Side-chain swaps in an antibody Fv against a bacterial nucleotidyltransferase domain-containing protein

The target was a bacterial nucleotidyltransferase domain-containing protein, with this sequence: MFGLERGDIDAIVEILRRHREIEKALIFGSRAKGSFKNGSDVDIALEGNAVTDGIASHVGSLLNDETMMPYKFDVLNFNTITNPDLVDHIHRVGIVFYERV

The starting Fv, numbered sequentially along each chain, was: VH: EVQLQESGPSLVKPSQTLSLTCSVTGDSIRSPDASWIRKFPGNKLEYMGYILSPEVIAYHPSLKSRISITRDTSKNQYYLQLNSVTTEDTATYYCASDPDEVWGAGTTVTVSS VL: DIVLTQSPATLSVTPGDSVSLSCRASQSINGYLHWYQQKSHESPRLLIKYATQLLSGIPSRFSGSGSGTDFTLSINSVETEDFGMYFCQQIKSEIVTFGGGTKLEIK

Every structure and effect described here was predicted by computer, not measured.

The first candidate carried light-chain V96D and was predicted to bind worse than the starting design, which remained the baseline. The valine, in CDR-L3, had rested against target R6. Aspartate formed a salt bridge with that arginine, but light-chain I91 lost its packing there. Heavy-chain D100 already paired with target R6, so another carboxylate may not have repaid the cost of shedding its water.

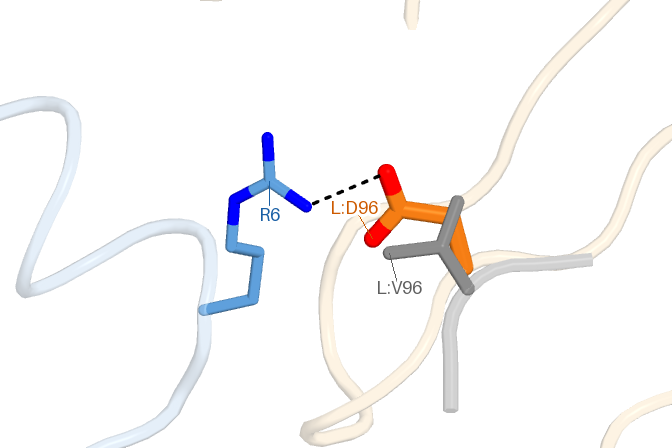
Light-chain V96D beside target R6, with the old side chain gray, the new one orange and the target's residues blue. In every panel, a dashed line is a polar contact in that particular model; the discussion ignores those that don't recur across predictions.

With light-chain K92N, also in CDR-L3, predicted affinity fell sharply. The lysine had lain along target E5 and formed a salt bridge with it. Asparagine is shorter and uncharged, so losing that pairing was a plausible cause, although the candidate could not be placed reliably on the target.

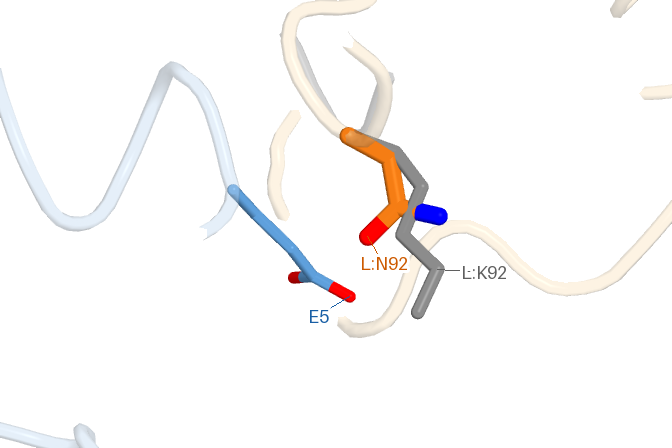
Light-chain K92N near target E5, with the candidate laid onto the baseline's pose.

Heavy-chain S31E, in CDR-H1, was predicted to be deleterious. Serine had touched target Y98; glutamate kept that contact, added a hydrogen bond to it and reached target R17. Meanwhile, heavy-chain D98 lost its salt bridge to R17 and sat near the like charge of target D10. The local gain seemed to come at the expense of CDR-H3.

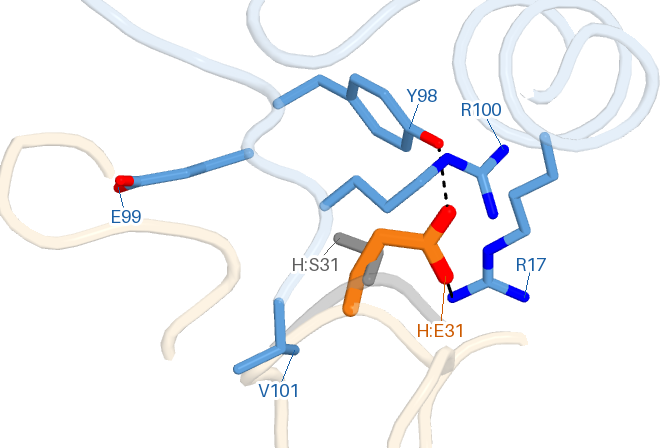
Heavy-chain S31E with target R17, Y98, E99, R100 and V101.

The predicted effect of light-chain Y32D was strongly negative. This CDR-L1 tyrosine had packed against target E5, D8 and M68 and hydrogen-bonded to D8. No dependable arrangement emerged for the candidate, but exchanging a broad ring for a negative charge beside acidic residues probably both removed packing and introduced repulsion.

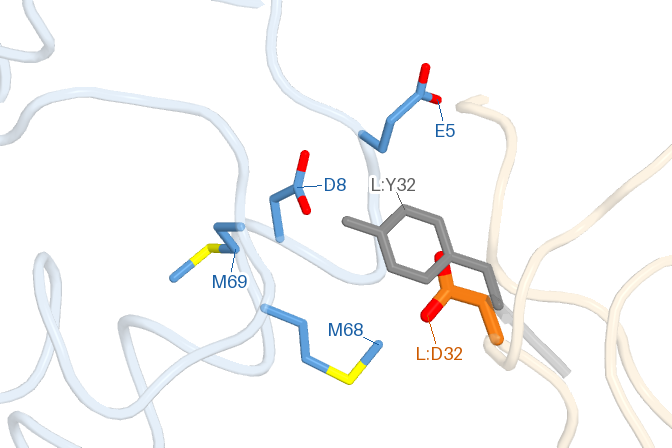
Light-chain Y32D with target E5, D8, M68 and M69.

A candidate with light-chain K92Y was predicted to bind far worse. In place of the lysine's salt bridge to target E5, the tyrosine lay against target R18 and made a backbone hydrogen bond to it. Such a different partner suggested that the Fv had shifted once the charge pair was gone.

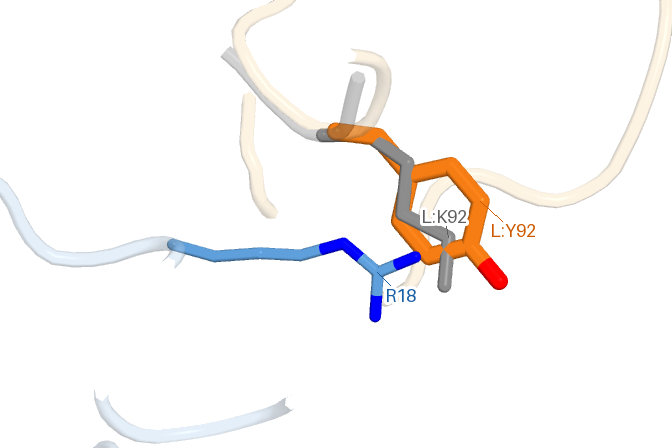
Light-chain K92Y near target R18, with the baseline laid onto the new pose.

Light-chain Y50I, in CDR-L2, made predicted affinity fall steeply. The tyrosine had covered target G7 and M68 and hydrogen-bonded to the G7 backbone, whereas isoleucine found no consistent partner. Glycine leaves a helix backbone accessible to a flat ring, and a shorter, branched side chain presumably could not reach it.

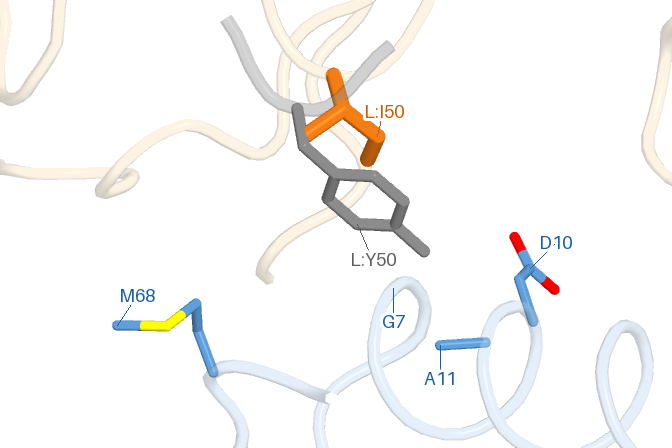
Light-chain Y50I with target G7, D10, A11 and M68.

Heavy-chain P32L and D98E came together and were predicted to be highly deleterious. The CDR-H1 proline had sat against target E99 and V101, while the CDR-H3 aspartate had formed a salt bridge with target R17. Leucine could have loosened its loop, or the longer glutamate could have misplaced the charge. With the candidate's placement uncertain, neither swap could be singled out.

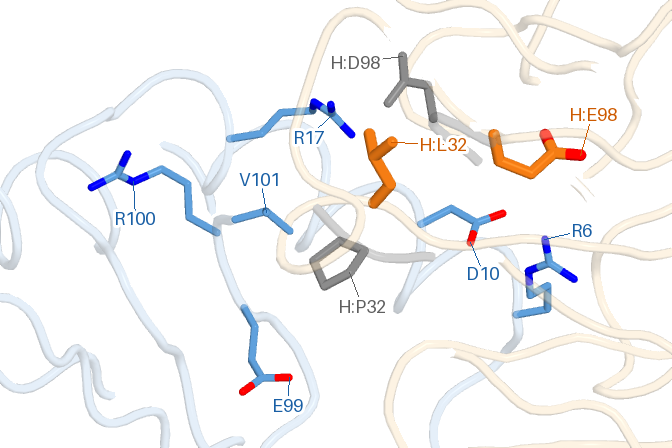
Heavy-chain P32L and D98E laid onto the baseline's pose, with target R6, D10, R17 and E99 to V101.

Pairing heavy-chain S53Y with light-chain G31F had a large negative predicted effect. The CDR-H2 serine had hydrogen-bonded to the backbone of target V96. Tyrosine traded that bond for one to target E99 and packed against V96, F97 and E99. In CDR-L1, phenylalanine leaned on target M68, which glycine had only grazed. However, heavy-chain E55 and V56 lost target I95 and F2, respectively, so the added bulk may have displaced nearby contacts.

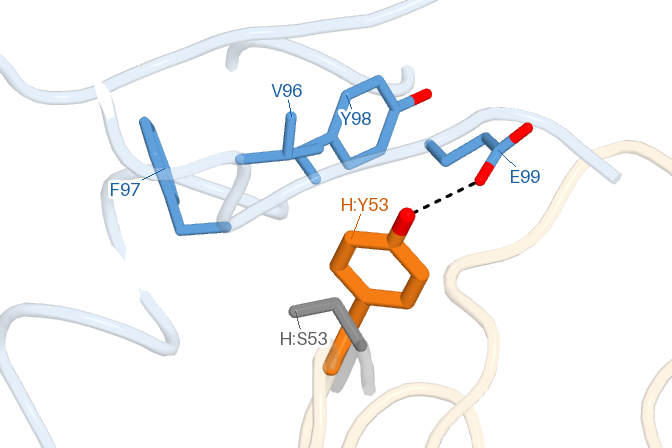
Heavy-chain S53Y with target V96, F97, Y98 and E99.

Heavy-chain P32T on its own was predicted to bind much worse. Threonine gave up the proline's packing on target E99 and V101 and merely brushed target R17. Other CDR-H1 residues picked up contacts with the target's C-terminus, but light-chain packing on target R6 and G7 diminished. Proline's rigidity may have helped seat the whole Fv, which would also fit the candidate with leucine here.

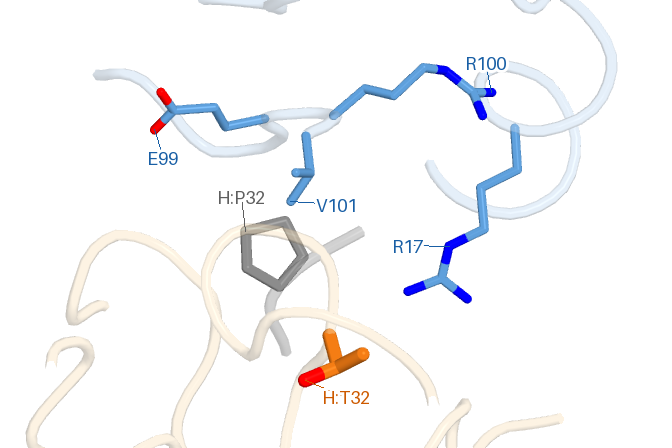
Heavy-chain P32T with target R17, E99, R100 and V101.

With heavy-chain Y50R and light-chain V96T together, predicted affinity rose, and this candidate became the baseline. The CDR-H2 tyrosine had contacted target M1 and R6. Arginine stayed against R6 despite their like charges and formed a salt bridge with target D10. Threonine preserved the valine's packing on R6, while light-chain K92 and E94 gained backbone hydrogen bonds to that residue. The new polar contacts plausibly outweighed the repulsion, though neither swap was tested alone.

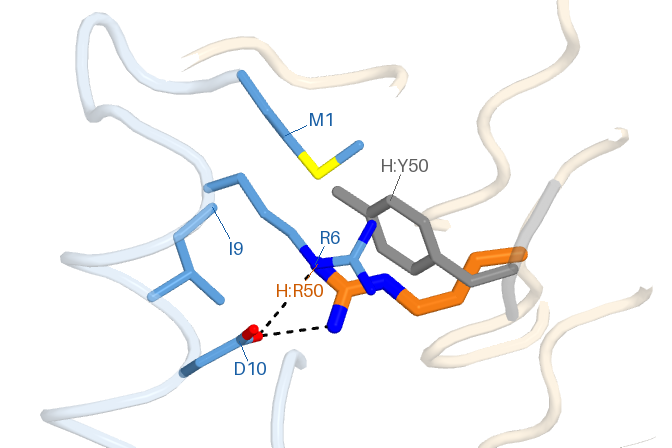
Heavy-chain Y50R with target M1, R6, I9 and D10.

On this baseline, light-chain Y50D was predicted to be deleterious. The tyrosine lay over target G7 and hydrogen-bonded to the backbone of both G7 and A11; aspartate made no lasting contact. Since isoleucine had also lost touch, the position appeared to need the tyrosine's reach, perhaps its ring and hydroxyl together.

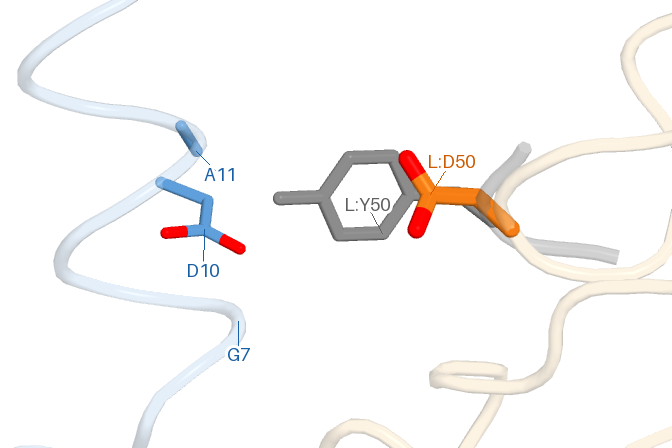
Light-chain Y50D with target G7, D10 and A11.

Heavy-chain P99F, in CDR-H3, was predicted to be beneficial and was carried forward. In the baseline, proline only skimmed target R17. Phenylalanine packed against V13 on the target's helix and Y98 on its strand, and light-chain Y50 gained packing on target A11. Covering this largely nonpolar patch apparently more than offset the loss of the backbone hydrogen bonds from light-chain K92 and E94 to target R6.

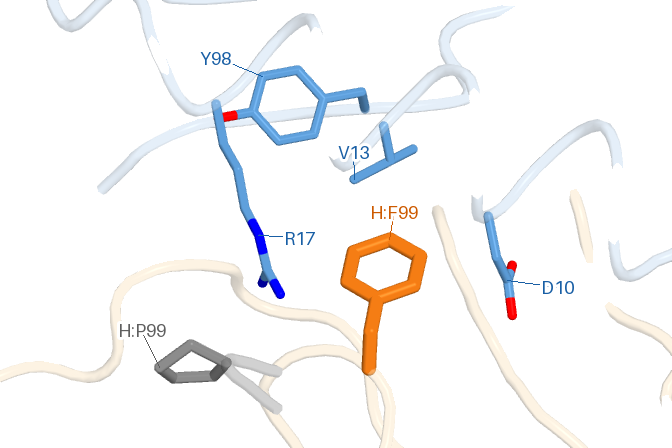
Heavy-chain P99F with target D10, V13, R17 and Y98, with the baseline laid onto the new pose.

The candidate adding heavy-chain V56Y was predicted to bind better and became the baseline. The CDR-H2 valine had already touched target M1, F2 and F97; tyrosine kept these and extended to I95. Heavy-chain L52 also settled against target F97, and light-chain K92 recovered its backbone hydrogen bond with target R6. The larger ring probably covered the hydrophobic cluster more fully.

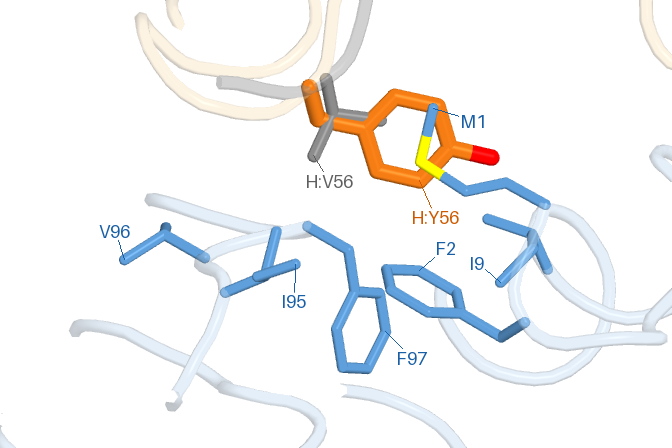
Heavy-chain V56Y with target M1, F2, I9, I95, V96 and F97.

Next door, heavy-chain E55L caused a large fall in predicted affinity. Glutamate had made only glancing contact with target I95 and V96, and leucine held no stable contact. Heavy-chain R30 lost its backbone hydrogen bond to target V101, and heavy-chain L52 left target F97. The glutamate's own contacts did not explain so large an effect, which may have been indirect.

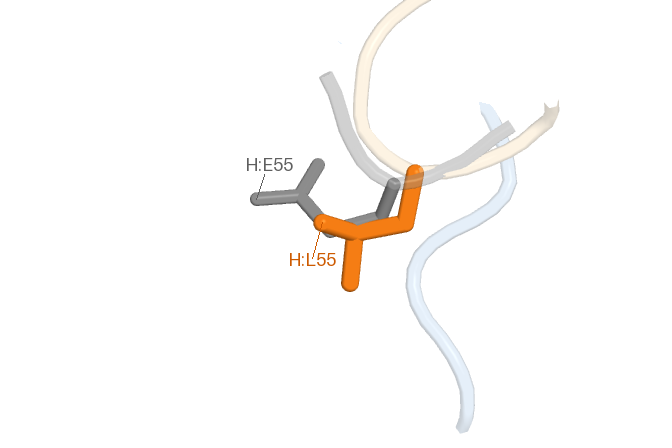
Heavy-chain E55L, with the baseline laid onto the new pose and no target residue near enough to draw.

For light-chain E94A, in CDR-L3, the predicted effect was strongly negative. Glutamate had scarcely reached target M1 and R6, and alanine just brushed R6. Elsewhere, heavy-chain Y56 exchanged target I95 for I9, and heavy-chain E101 approached the like charge of target E14. A wider repositioning was possible, but the local contacts offered little explanation.

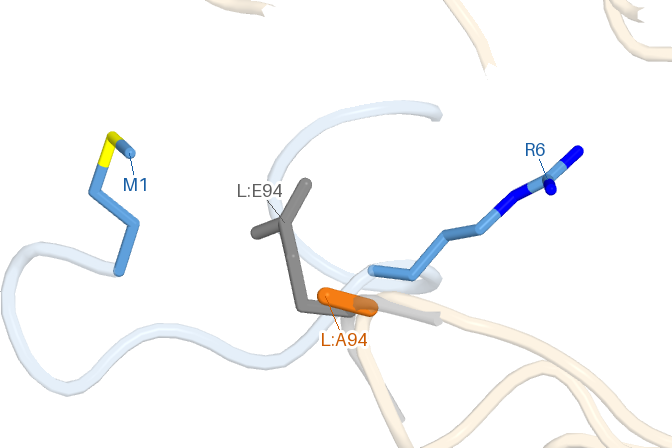
Light-chain E94A with target M1 and R6.

Heavy-chain L52F combined with light-chain Q53T was predicted to bind far worse. In CDR-H2, phenylalanine met target I9 instead of the leucine's partner, F97, and heavy-chain Y56 lost target I95. In CDR-L2, threonine dropped the glutamine's faint contact with target E14. The extra ring may have crowded the hydrophobic cluster, although the swaps' effects could not be separated.

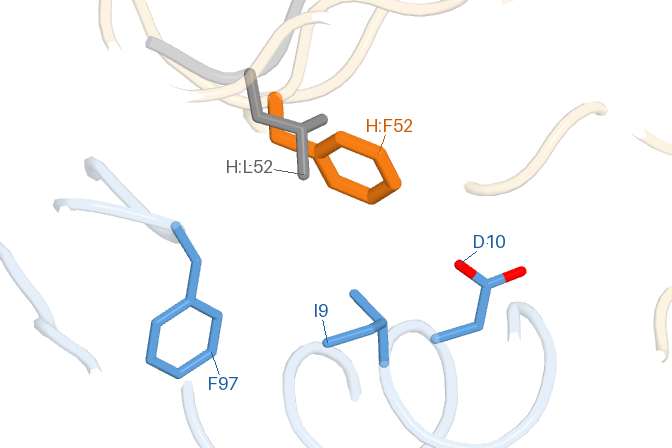
Heavy-chain L52F with target I9, D10 and F97.

Light-chain K92Q was predicted to be deleterious. Glutamine retained the lysine's packing on target E5 and its backbone hydrogen bond with target R6, but lacked the salt bridge to E5. Taken with the asparagine and tyrosine candidates, this suggested that the positive charge itself mattered.

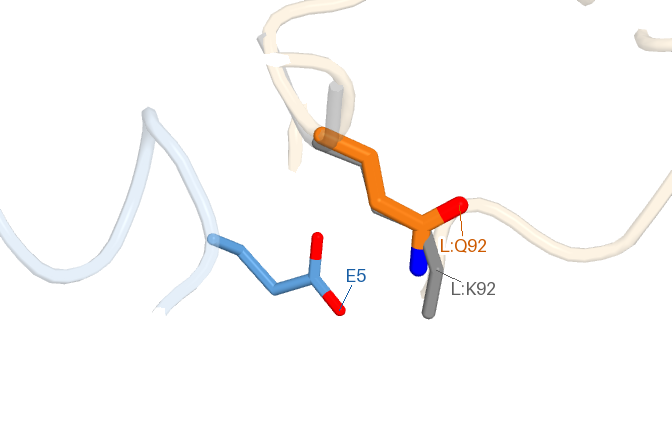
Light-chain K92Q beside target E5.

The best design overall carried heavy-chain Y50R, V56Y and P99F with light-chain V96T, and was predicted to bind far better than the start. Its sequence was: VH: EVQLQESGPSLVKPSQTLSLTCSVTGDSIRSPDASWIRKFPGNKLEYMGRILSPEYIAYHPSLKSRISITRDTSKNQYYLQLNSVTTEDTATYYCASDFDEVWGAGTTVTVSS VL: DIVLTQSPATLSVTPGDSVSLSCRASQSINGYLHWYQQKSHESPRLLIKYATQLLSGIPSRFSGSGSGTDFTLSINSVETEDFGMYFCQQIKSEITTFGGGTKLEIK

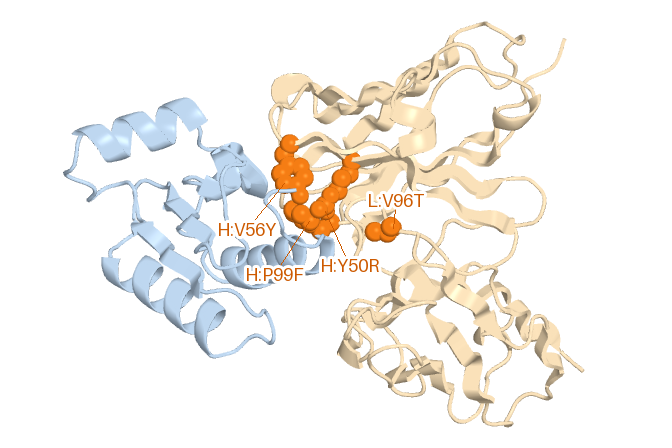
The whole final complex, with the target pale blue, the binder pale orange and the side chains that differ from the start as orange spheres.

The predictions favored aromatic side chains on the target's nonpolar patches: heavy-chain Y56 against M1, F2, I95 and F97, supported by heavy-chain L52, and heavy-chain F99 against V13 and Y98. Along the target's helix they favored tyrosines able both to pack and to hydrogen-bond, with light-chain Y32 at D8 and light-chain Y50 at G7 and A11.

Around these rings, the preferred design matched the target's charges. Light-chain K92, heavy-chain R50 and light-chain K49 paired with target E5, D10 and E14, respectively, and heavy-chain R71 with target E99. Heavy-chain D100 met target R6, beside the small, uncharged light-chain T96, while heavy-chain D98 and E101 met target R17.

The predictions argued against removing the charge at light-chain 92, shortening those light-chain tyrosines, or adding acids at light-chain 96 or heavy-chain 31. They also favored keeping heavy-chain P32, along with heavy-chain E55 and light-chain E94 despite those glutamates' sparse contacts. Rings at heavy-chain 52 and 53 looked unfavorable, though each was tried only in a paired swap.